# A minibinder against Halomonas flagellar protein FliT

Target, FliT from Halomonas: MMKTNAGGPEAVIAGYAQLQKQVAVMLELARSGEWETLIKRQTDYLQLAERLRRLDAEAPLSDSDAERKAELLESILADDMAIREQLMMRRDELGQLMGSTRRKRELHRSYGRQASSVASASDDFGQGIS

Starting minibinder, 92 residues: MTEKEKRLFEILYKDLDEEEVEELLEFYEEVLEELGSKDLEFKKVAKYYYEKFKEYKDKNVDSVQDVIIARSYFTLALRAAIIGIQKEIFKQ

A model of the two together, with the target as the first chain:
């Protein structure tokens, strides 16, 4: 939802509350492995964040509203960090699948990459994997 | 920006590591080569967001919103690469 002149402290706080709701949904999707659904949601999240930058710059907040914003930011960023942890775990899972199971089935090799660590024609490719 | 926001900004800004994205994109290229895939859509998306992330990280970032945007680009790059890799591994 775009509002070009809907400014003021209420709009800013509502924007951060919406970011909080969206990042919580994205975290649940990440934990469920719903990665394609996630990309559209993250794109919407980014667009909201870009609009909020402009709104926040234009709306001085009272001390009370600034405290509310900080609380929302802490929550948003905790969930964002949790999403990143899920991504790194997924990266590691996909790396193992390629190195041992999927490549073995597609290339008919008897051993996974772990068994020989540099089983292909290049001995130094192992540094590029980590 | 309040003192509380300043502390949040500094904590969150330092947690952005370009090598994480570059290593994941290298892995993605290896997957595409090993599987013989010509589907580059998510690789292009990942590279686009990575360039945006670097652009924000290199600027004089002075607001929490700038950090949120930079972190969002960072996550979008990782996410697009993960989706692309999964799509290749599991589309069979």

The site lay on the helices of FliT and mixed hydrophobic and charged surface. The binder's helix 4 ran along it, beginning near target Tyr16, Arg53 and Asp56, passing Gln42, Leu46 and Leu87, and ending at Arg90, Leu94 and Met98. Binder helix 1 lay against the target stretch from Glu67 to Met81, while helix 2 followed the stretch from Arg84 to Met98. Helix 3 made little contact.

All structures and binding effects described here were computed predictions, and experiments might show something different. Each mutant carried one mutation in the binder and was compared with the best design so far, initially the starting design.

## Helix 4 and the flanking helices

Tyr56Asp was predicted to be tolerated. The tyrosine, on binder helix 3, had only grazed target Arg53, and the aspartate made no lasting contact with the target. A negative charge near an arginine might have formed a salt bridge, but this short side chain probably lay too far away. Although binder Ser72 picked up a hydrogen bond to target Gln42, the mutation was not carried forward.

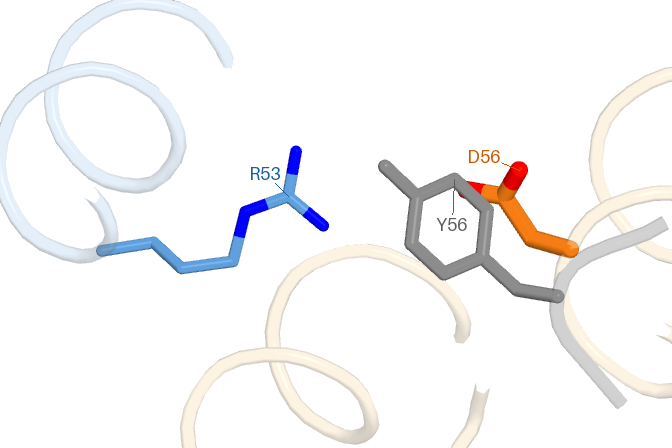
Tyr56Asp beside target Arg53, with the old side chain in gray, the new one in orange and the target's residues in blue. Here and below, any dashes link polar atoms that lie close in one sampled model; only those that persist from model to model count as bonds in the text.

The Ser72His mutant scored far below the starting design and was dropped. In the middle of the site, the small serine on helix 4 had rested against target Leu46. Histidine kept that contact, added packing on target Tyr45 and formed a hydrogen bond to Gln42. The extra contacts did not account for the result, but a plausible reading is that the ring was too bulky for a spot where the helices approached closely.

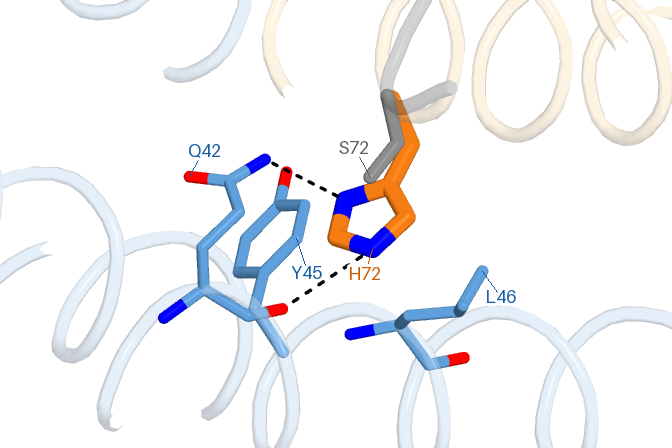
Ser72His with target Gln42, Tyr45 and Leu46.

With Gln86Trp, predicted affinity fell. Near the end of helix 4, the glutamine had hydrogen-bonded to target Arg90 while lying against Arg90 and Leu94. Tryptophan preserved the packing and reached target Trp35, but the hydrogen bond disappeared, as did the contact between binder Ile82 and target Arg91. An indole has no oxygen to accept a bond from arginine, which may explain the cost. Glutamine stayed.

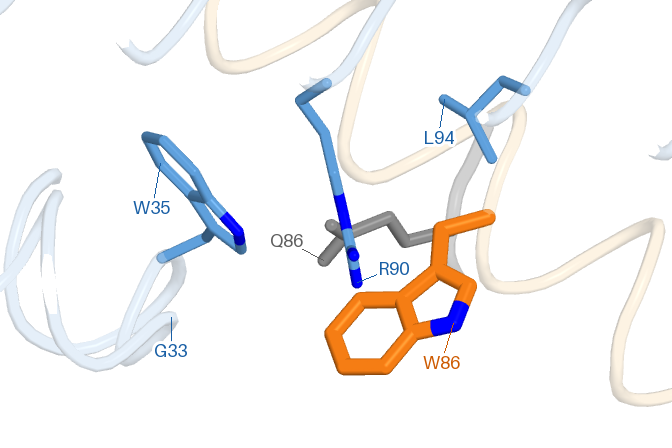
Gln86Trp among target Trp35, Arg90 and Leu94.

Gln65Gly left predicted affinity about where it had been and was not adopted. At the start of helix 4, the glutamine had made hydrogen bonds to target Tyr16 and Asp56 and leaned on Arg53 and Asp56. Glycine retained only a faint contact with Tyr16, while binder Glu34 gained a backbone hydrogen bond with target Arg105. The glutamine's bonds may have been worth little more than those the same groups could make with water.

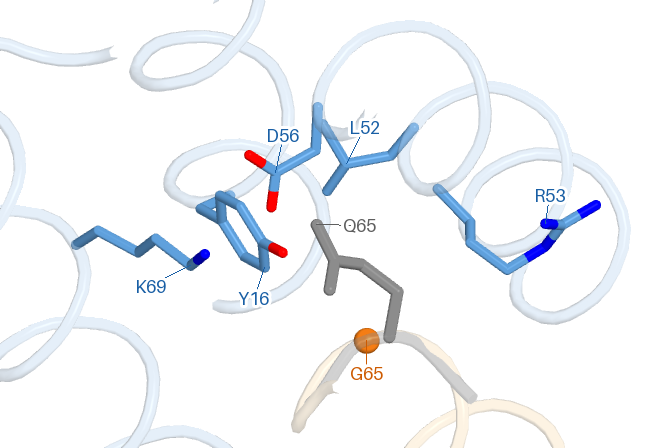
Gln65Gly near target Tyr16, Arg53 and Asp56.

Tyr56Ala scored level with the starting design, which remained the best so far. Removing the ring from this helix 3 position ended its glancing contact with target Arg53, and alanine formed nothing steady in its place. Together with the aspartate mutant, this suggested that the interface depended little on residue 56.

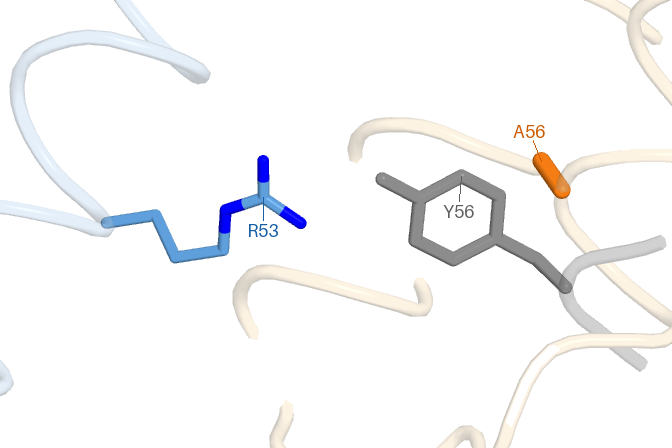
Tyr56Ala and target Arg53.

The Glu20Asp mutation was predicted to be neutral and was not kept. On binder helix 2, the glutamate had formed a salt bridge with target Arg84 and touched Met88. Aspartate, shorter by a methylene group, held the salt bridge but lost the methionine contact, and binder Glu5 settled against target Leu73. Preserving the charge pair may have been enough to make the swap harmless.

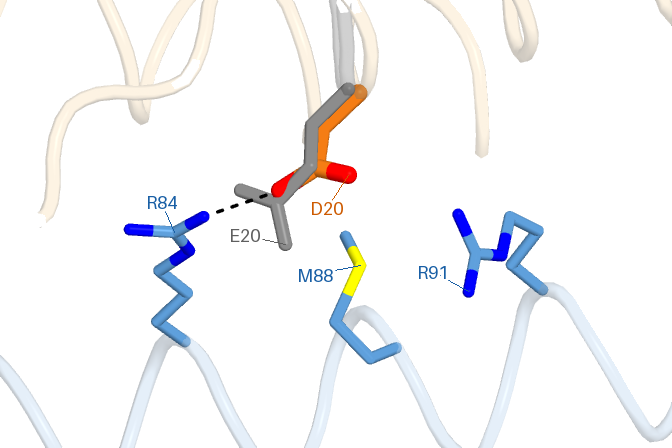
Glu20Asp with target Arg84, Met88 and Arg91.

For Gln65Lys, predicted affinity hardly moved, and the starting design was retained. Lysine still lay against target Arg53 and Asp56, but it lacked the glutamine's hydrogen bonds and formed no salt bridge with the aspartate. Further along helix 4, binder Ile82 lost contact with target Arg91 and Leu94. Since both glycine and lysine were tolerated, position 65 appeared undemanding about size and charge.

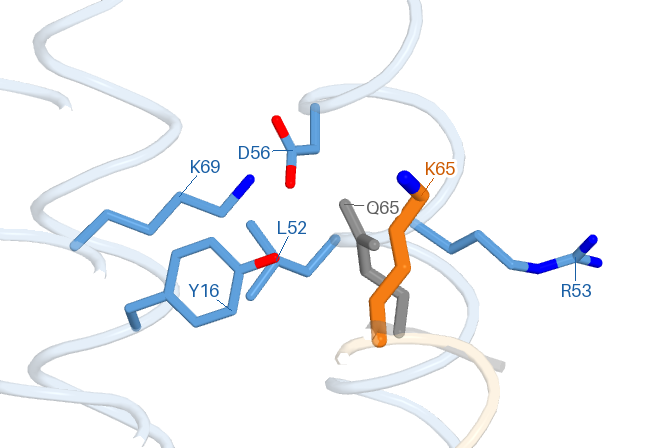
Gln65Lys beside target Tyr16, Arg53 and Asp56.

## Packing along helix 4

Ile89Gly was predicted to be severely damaging and was discarded. The isoleucine had covered target Leu94 and Met98 at the far end of helix 4, whereas glycine only brushed Met98. New contacts from binder Ile11, Asp15 and Phe90, to target Met81, Arg84 and Leu94 respectively, did not compensate. The likely cost was the uncovering of a hydrophobic patch, perhaps compounded by glycine's tendency to loosen a helix.

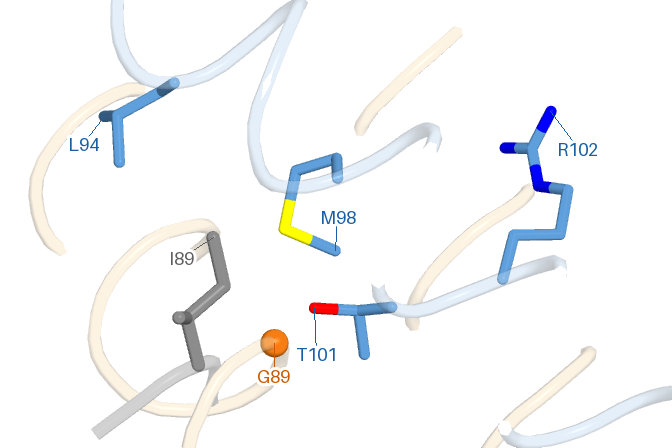
Ile89Gly with target Leu94, Met98, Thr101 and Arg102.

Predicted affinity after Ile68Trp decreased, so isoleucine was kept. Early in helix 4, it had packed against target Leu73. Tryptophan instead met target Tyr45, Ile76 and Leu77 and hydrogen-bonded to Tyr45. Binder Glu34 and Asp66 also added contacts, with target Arg105 and Arg53 respectively. These gains offered no clear explanation for the decrease, though the large ring may have fitted among the target's helices only with some strain.

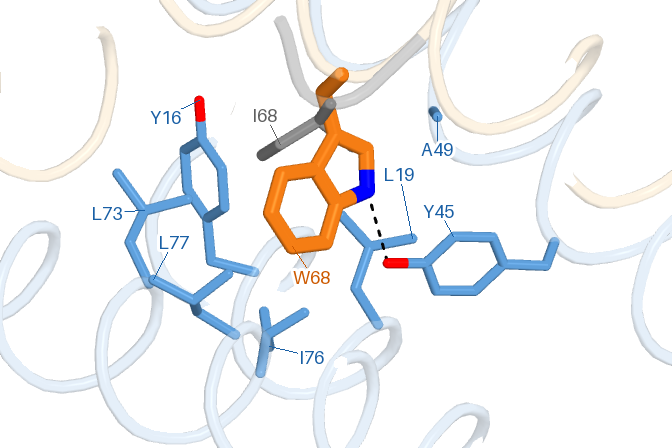
Ile68Trp among target Tyr45, Leu73, Ile76 and Leu77.

Ile89Trp scored about the same as the starting design and was not taken forward. Tryptophan stayed on target Met98 and traded Leu94 for Thr101, while binder Phe27 also came away from target Leu94. Set beside the glycine mutant, this suggested that position 89 needed a substantial hydrophobic side chain but could accept different shapes, possibly because the end of the helix left room.

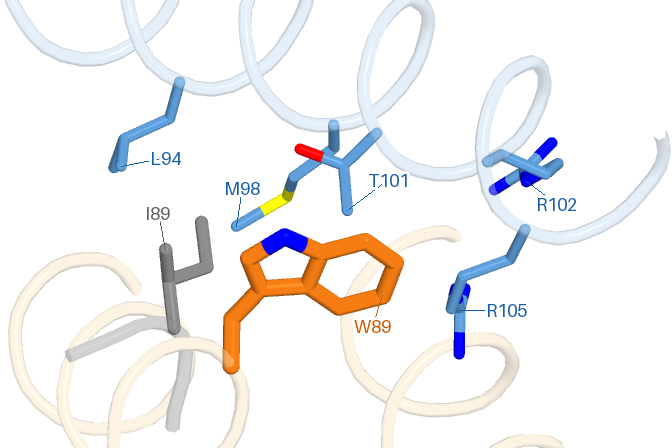
Ile89Trp near target Leu94, Met98 and Thr101.

The Gln86Ile mutant scored below the starting design and was set aside. Like tryptophan at this position, isoleucine lay against target Trp35, Arg90 and Leu94 without hydrogen-bonding to Arg90. Elsewhere, binder Ile11 reached target Leu77, and binder Ser72 bonded to target Gln42. Hydrophobic replacements of quite different sizes had now both been unfavorable, pointing to the glutamine's polar bond as the likely reason to keep it.

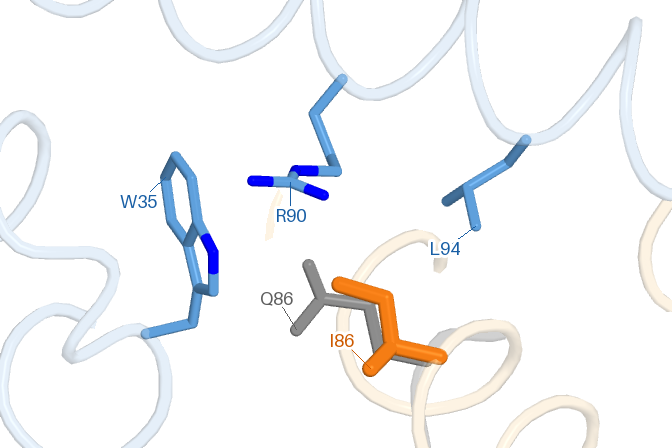
Gln86Ile with target Trp35, Arg90 and Leu94.

Leu76Thr was tolerated in the prediction, though not adopted. Midway along helix 4, leucine had rested on target Gln42 and Leu46, and the smaller threonine scarcely reached Gln42. Hydrogen bonds appeared between binder Ser72 and target Gln42 and between binder Glu34 and target Arg105, while binder Phe74 left target Arg84. Either the leucine's packing contributed little or the new bonds offset its loss.

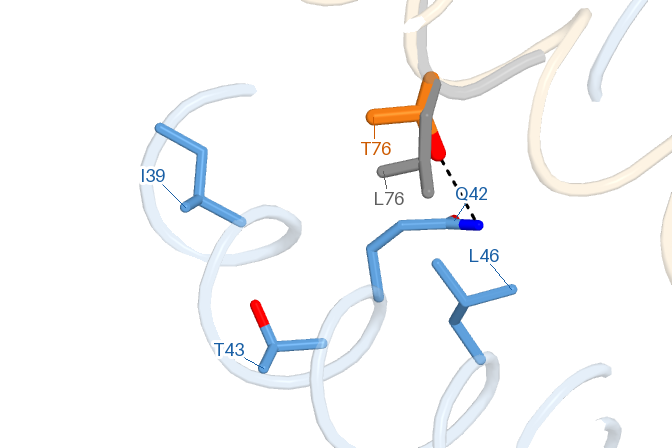
Leu76Thr beside target Ile39, Gln42, Thr43 and Leu46.

## The surfaces around target Arg84 and Ile39

With Phe74Arg, predicted affinity rose sharply, and the mutant became the best design so far. The phenylalanine on helix 4 had packed against target Arg84. Its replacement put a positive charge close to that same arginine, normally an unfavorable arrangement, so the local contacts did not explain the gain.

Other parts of the interface shifted as well. Binder Thr2 met target Ala66, binder Glu5 met target Leu73, and binder Glu34 gained its backbone hydrogen bond with target Arg105. The salt bridge from binder Lys4 to target Glu67 was lost, along with the backbone hydrogen bond between binder Asp15 and target Arg84. The arginine may have changed how the binder's helices sat as a whole, but that remained an inference.

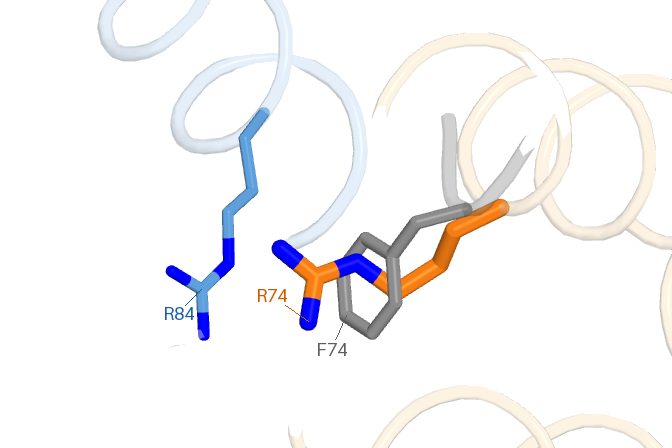
Phe74Arg and target Arg84.

Val45Leu, made on the design carrying Arg74, brought no appreciable change in predicted affinity and was not retained. The valine on helix 3 had no persistent contact with the target, and the longer leucine only skimmed target Ile39. An extra carbon at the margin of the site presumably buried too little surface to matter.

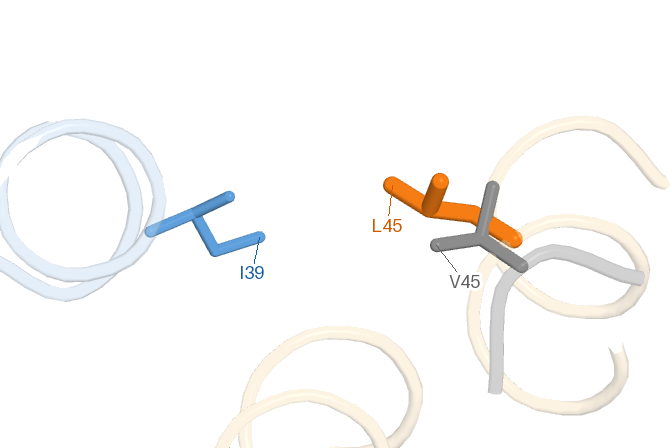
Val45Leu near target Ile39.

Arg79Met was predicted to be advantageous, and it joined Phe74Arg in the best design so far. On helix 4, the arginine had hydrogen-bonded to target Gln42 and the backbone of Leu38, while packing against Leu38, Gln42 and Leu87. Methionine gave up the bonds, kept the packing and added target Ile39. Binder Ile82 gained contact with target Leu87, whereas binder Leu12, Gln65 and Ile68 lost packing on target Met81, Tyr16 and Leu77 respectively. The largely nonpolar pocket probably suited a flexible, uncharged chain that could fill it without the cost of stripping water from a charged group.

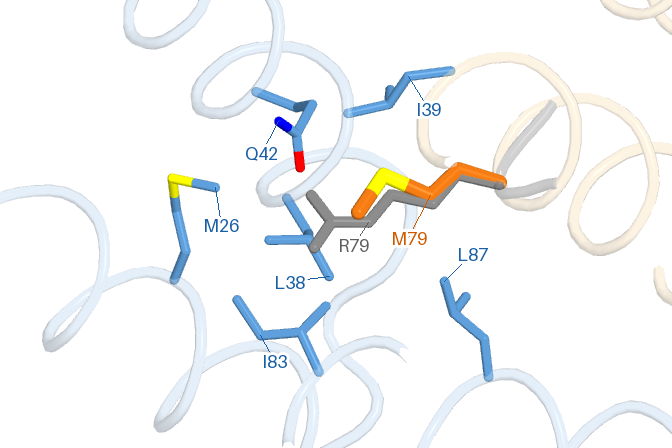
Arg79Met among target Leu38, Ile39, Gln42 and Leu87.

## Salt bridges from helices 1, 2 and 4

Glu20Asp, now made alongside Arg74 and Met79, again scored level with the best design so far and was left out. This time the aspartate kept both the salt bridge to target Arg84 and the packing on Met88, and it also paired with target Arg91. Binder Asp17 formed a salt bridge to target Arg84, and binder Gln65 regained packing on target Tyr16. The added charge pairs brought no evident benefit, perhaps because water competed for them.

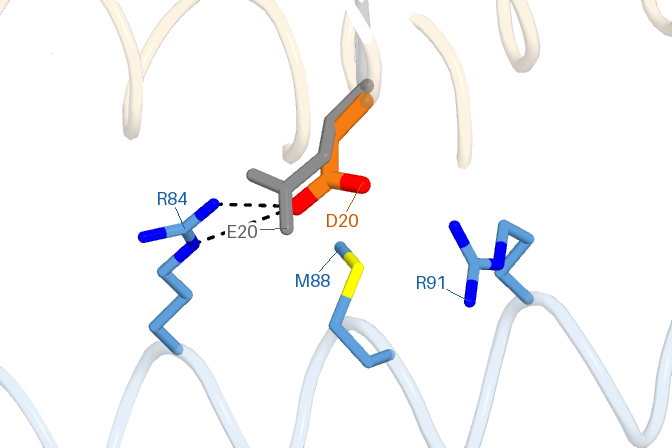
Glu20Asp beside target Arg84, Met88 and Arg91.

The Lys4Tyr mutation had little effect on predicted affinity, and lysine stayed. On helix 1, it had lain against target Ala70 and Glu74 and formed a salt bridge with the latter. Tyrosine kept only the Ala70 contact. Among other shifts, binder Leu8 moved from target Glu74 to Leu77, binder Thr2 left target Ala66, and binder Asp17 paired with target Arg84. This edge of the interface seemed able to rearrange at little cost.

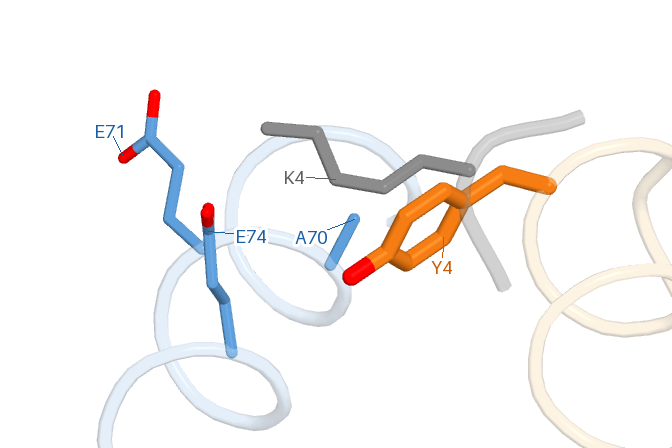
Lys4Tyr with target Ala70, Glu71 and Glu74.

Arg71Leu was predicted to be tolerated but did not displace the best design so far. The arginine on helix 4 had formed a salt bridge with target Asp80, whereas leucine made only marginal contact with target Leu77 and Asp80. Binder Ile82 shifted from target Leu87 to Arg91 and Leu94. The salt bridge appeared dispensable, although that repacking could have masked its contribution.

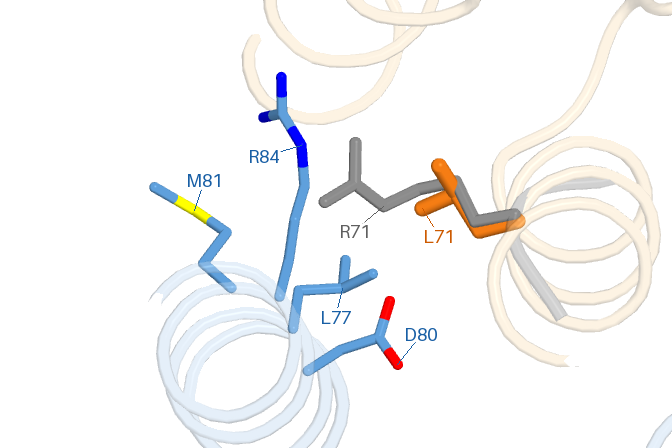
Arg71Leu near target Leu77, Asp80, Met81 and Arg84.

## The whole interface

The best design overall carried Phe74Arg and Arg79Met. It scored far above the starting design, and its interface was predicted with confidence.

Final sequence: MTEKEKRLFEILYKDLDEEEVEELLEFYEEVLEELGSKDLEFKKVAKYYYEKFKEYKDKNVDSVQDVIIARSYRTLALMAAIIGIQKEIFKQ

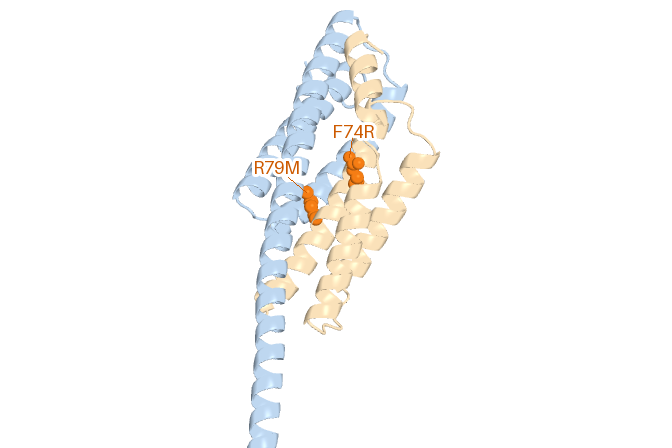
The final complex, with the target in pale blue, the binder in pale orange and the side chains changed by Phe74Arg and Arg79Met as orange spheres.

Against FliT, the predictions favored an interface carried mainly by binder helix 4. They preferred a flexible nonpolar side chain at position 79, facing target Leu38, Ile39 and Leu87, and hydrophobic bulk at position 89, over target Met98. Position 86 did best with glutamine, which could hydrogen-bond to target Arg90, and position 72 with a small side chain. Arginine was strongly preferred to phenylalanine at position 74, for reasons the contacts left unclear.

Binder positions 4, 20, 45, 56, 65, 71 and 76 accepted the replacements tried, and gaining or losing salt bridges among them made little predicted difference. The changes to avoid, by these predictions, were bulky rings at 68 and 72, hydrophobic replacements at 86 and glycine at 89. Additional contacts alone were a poor guide, and the predictions mostly favored side chains whose size and polarity matched the target surface they faced.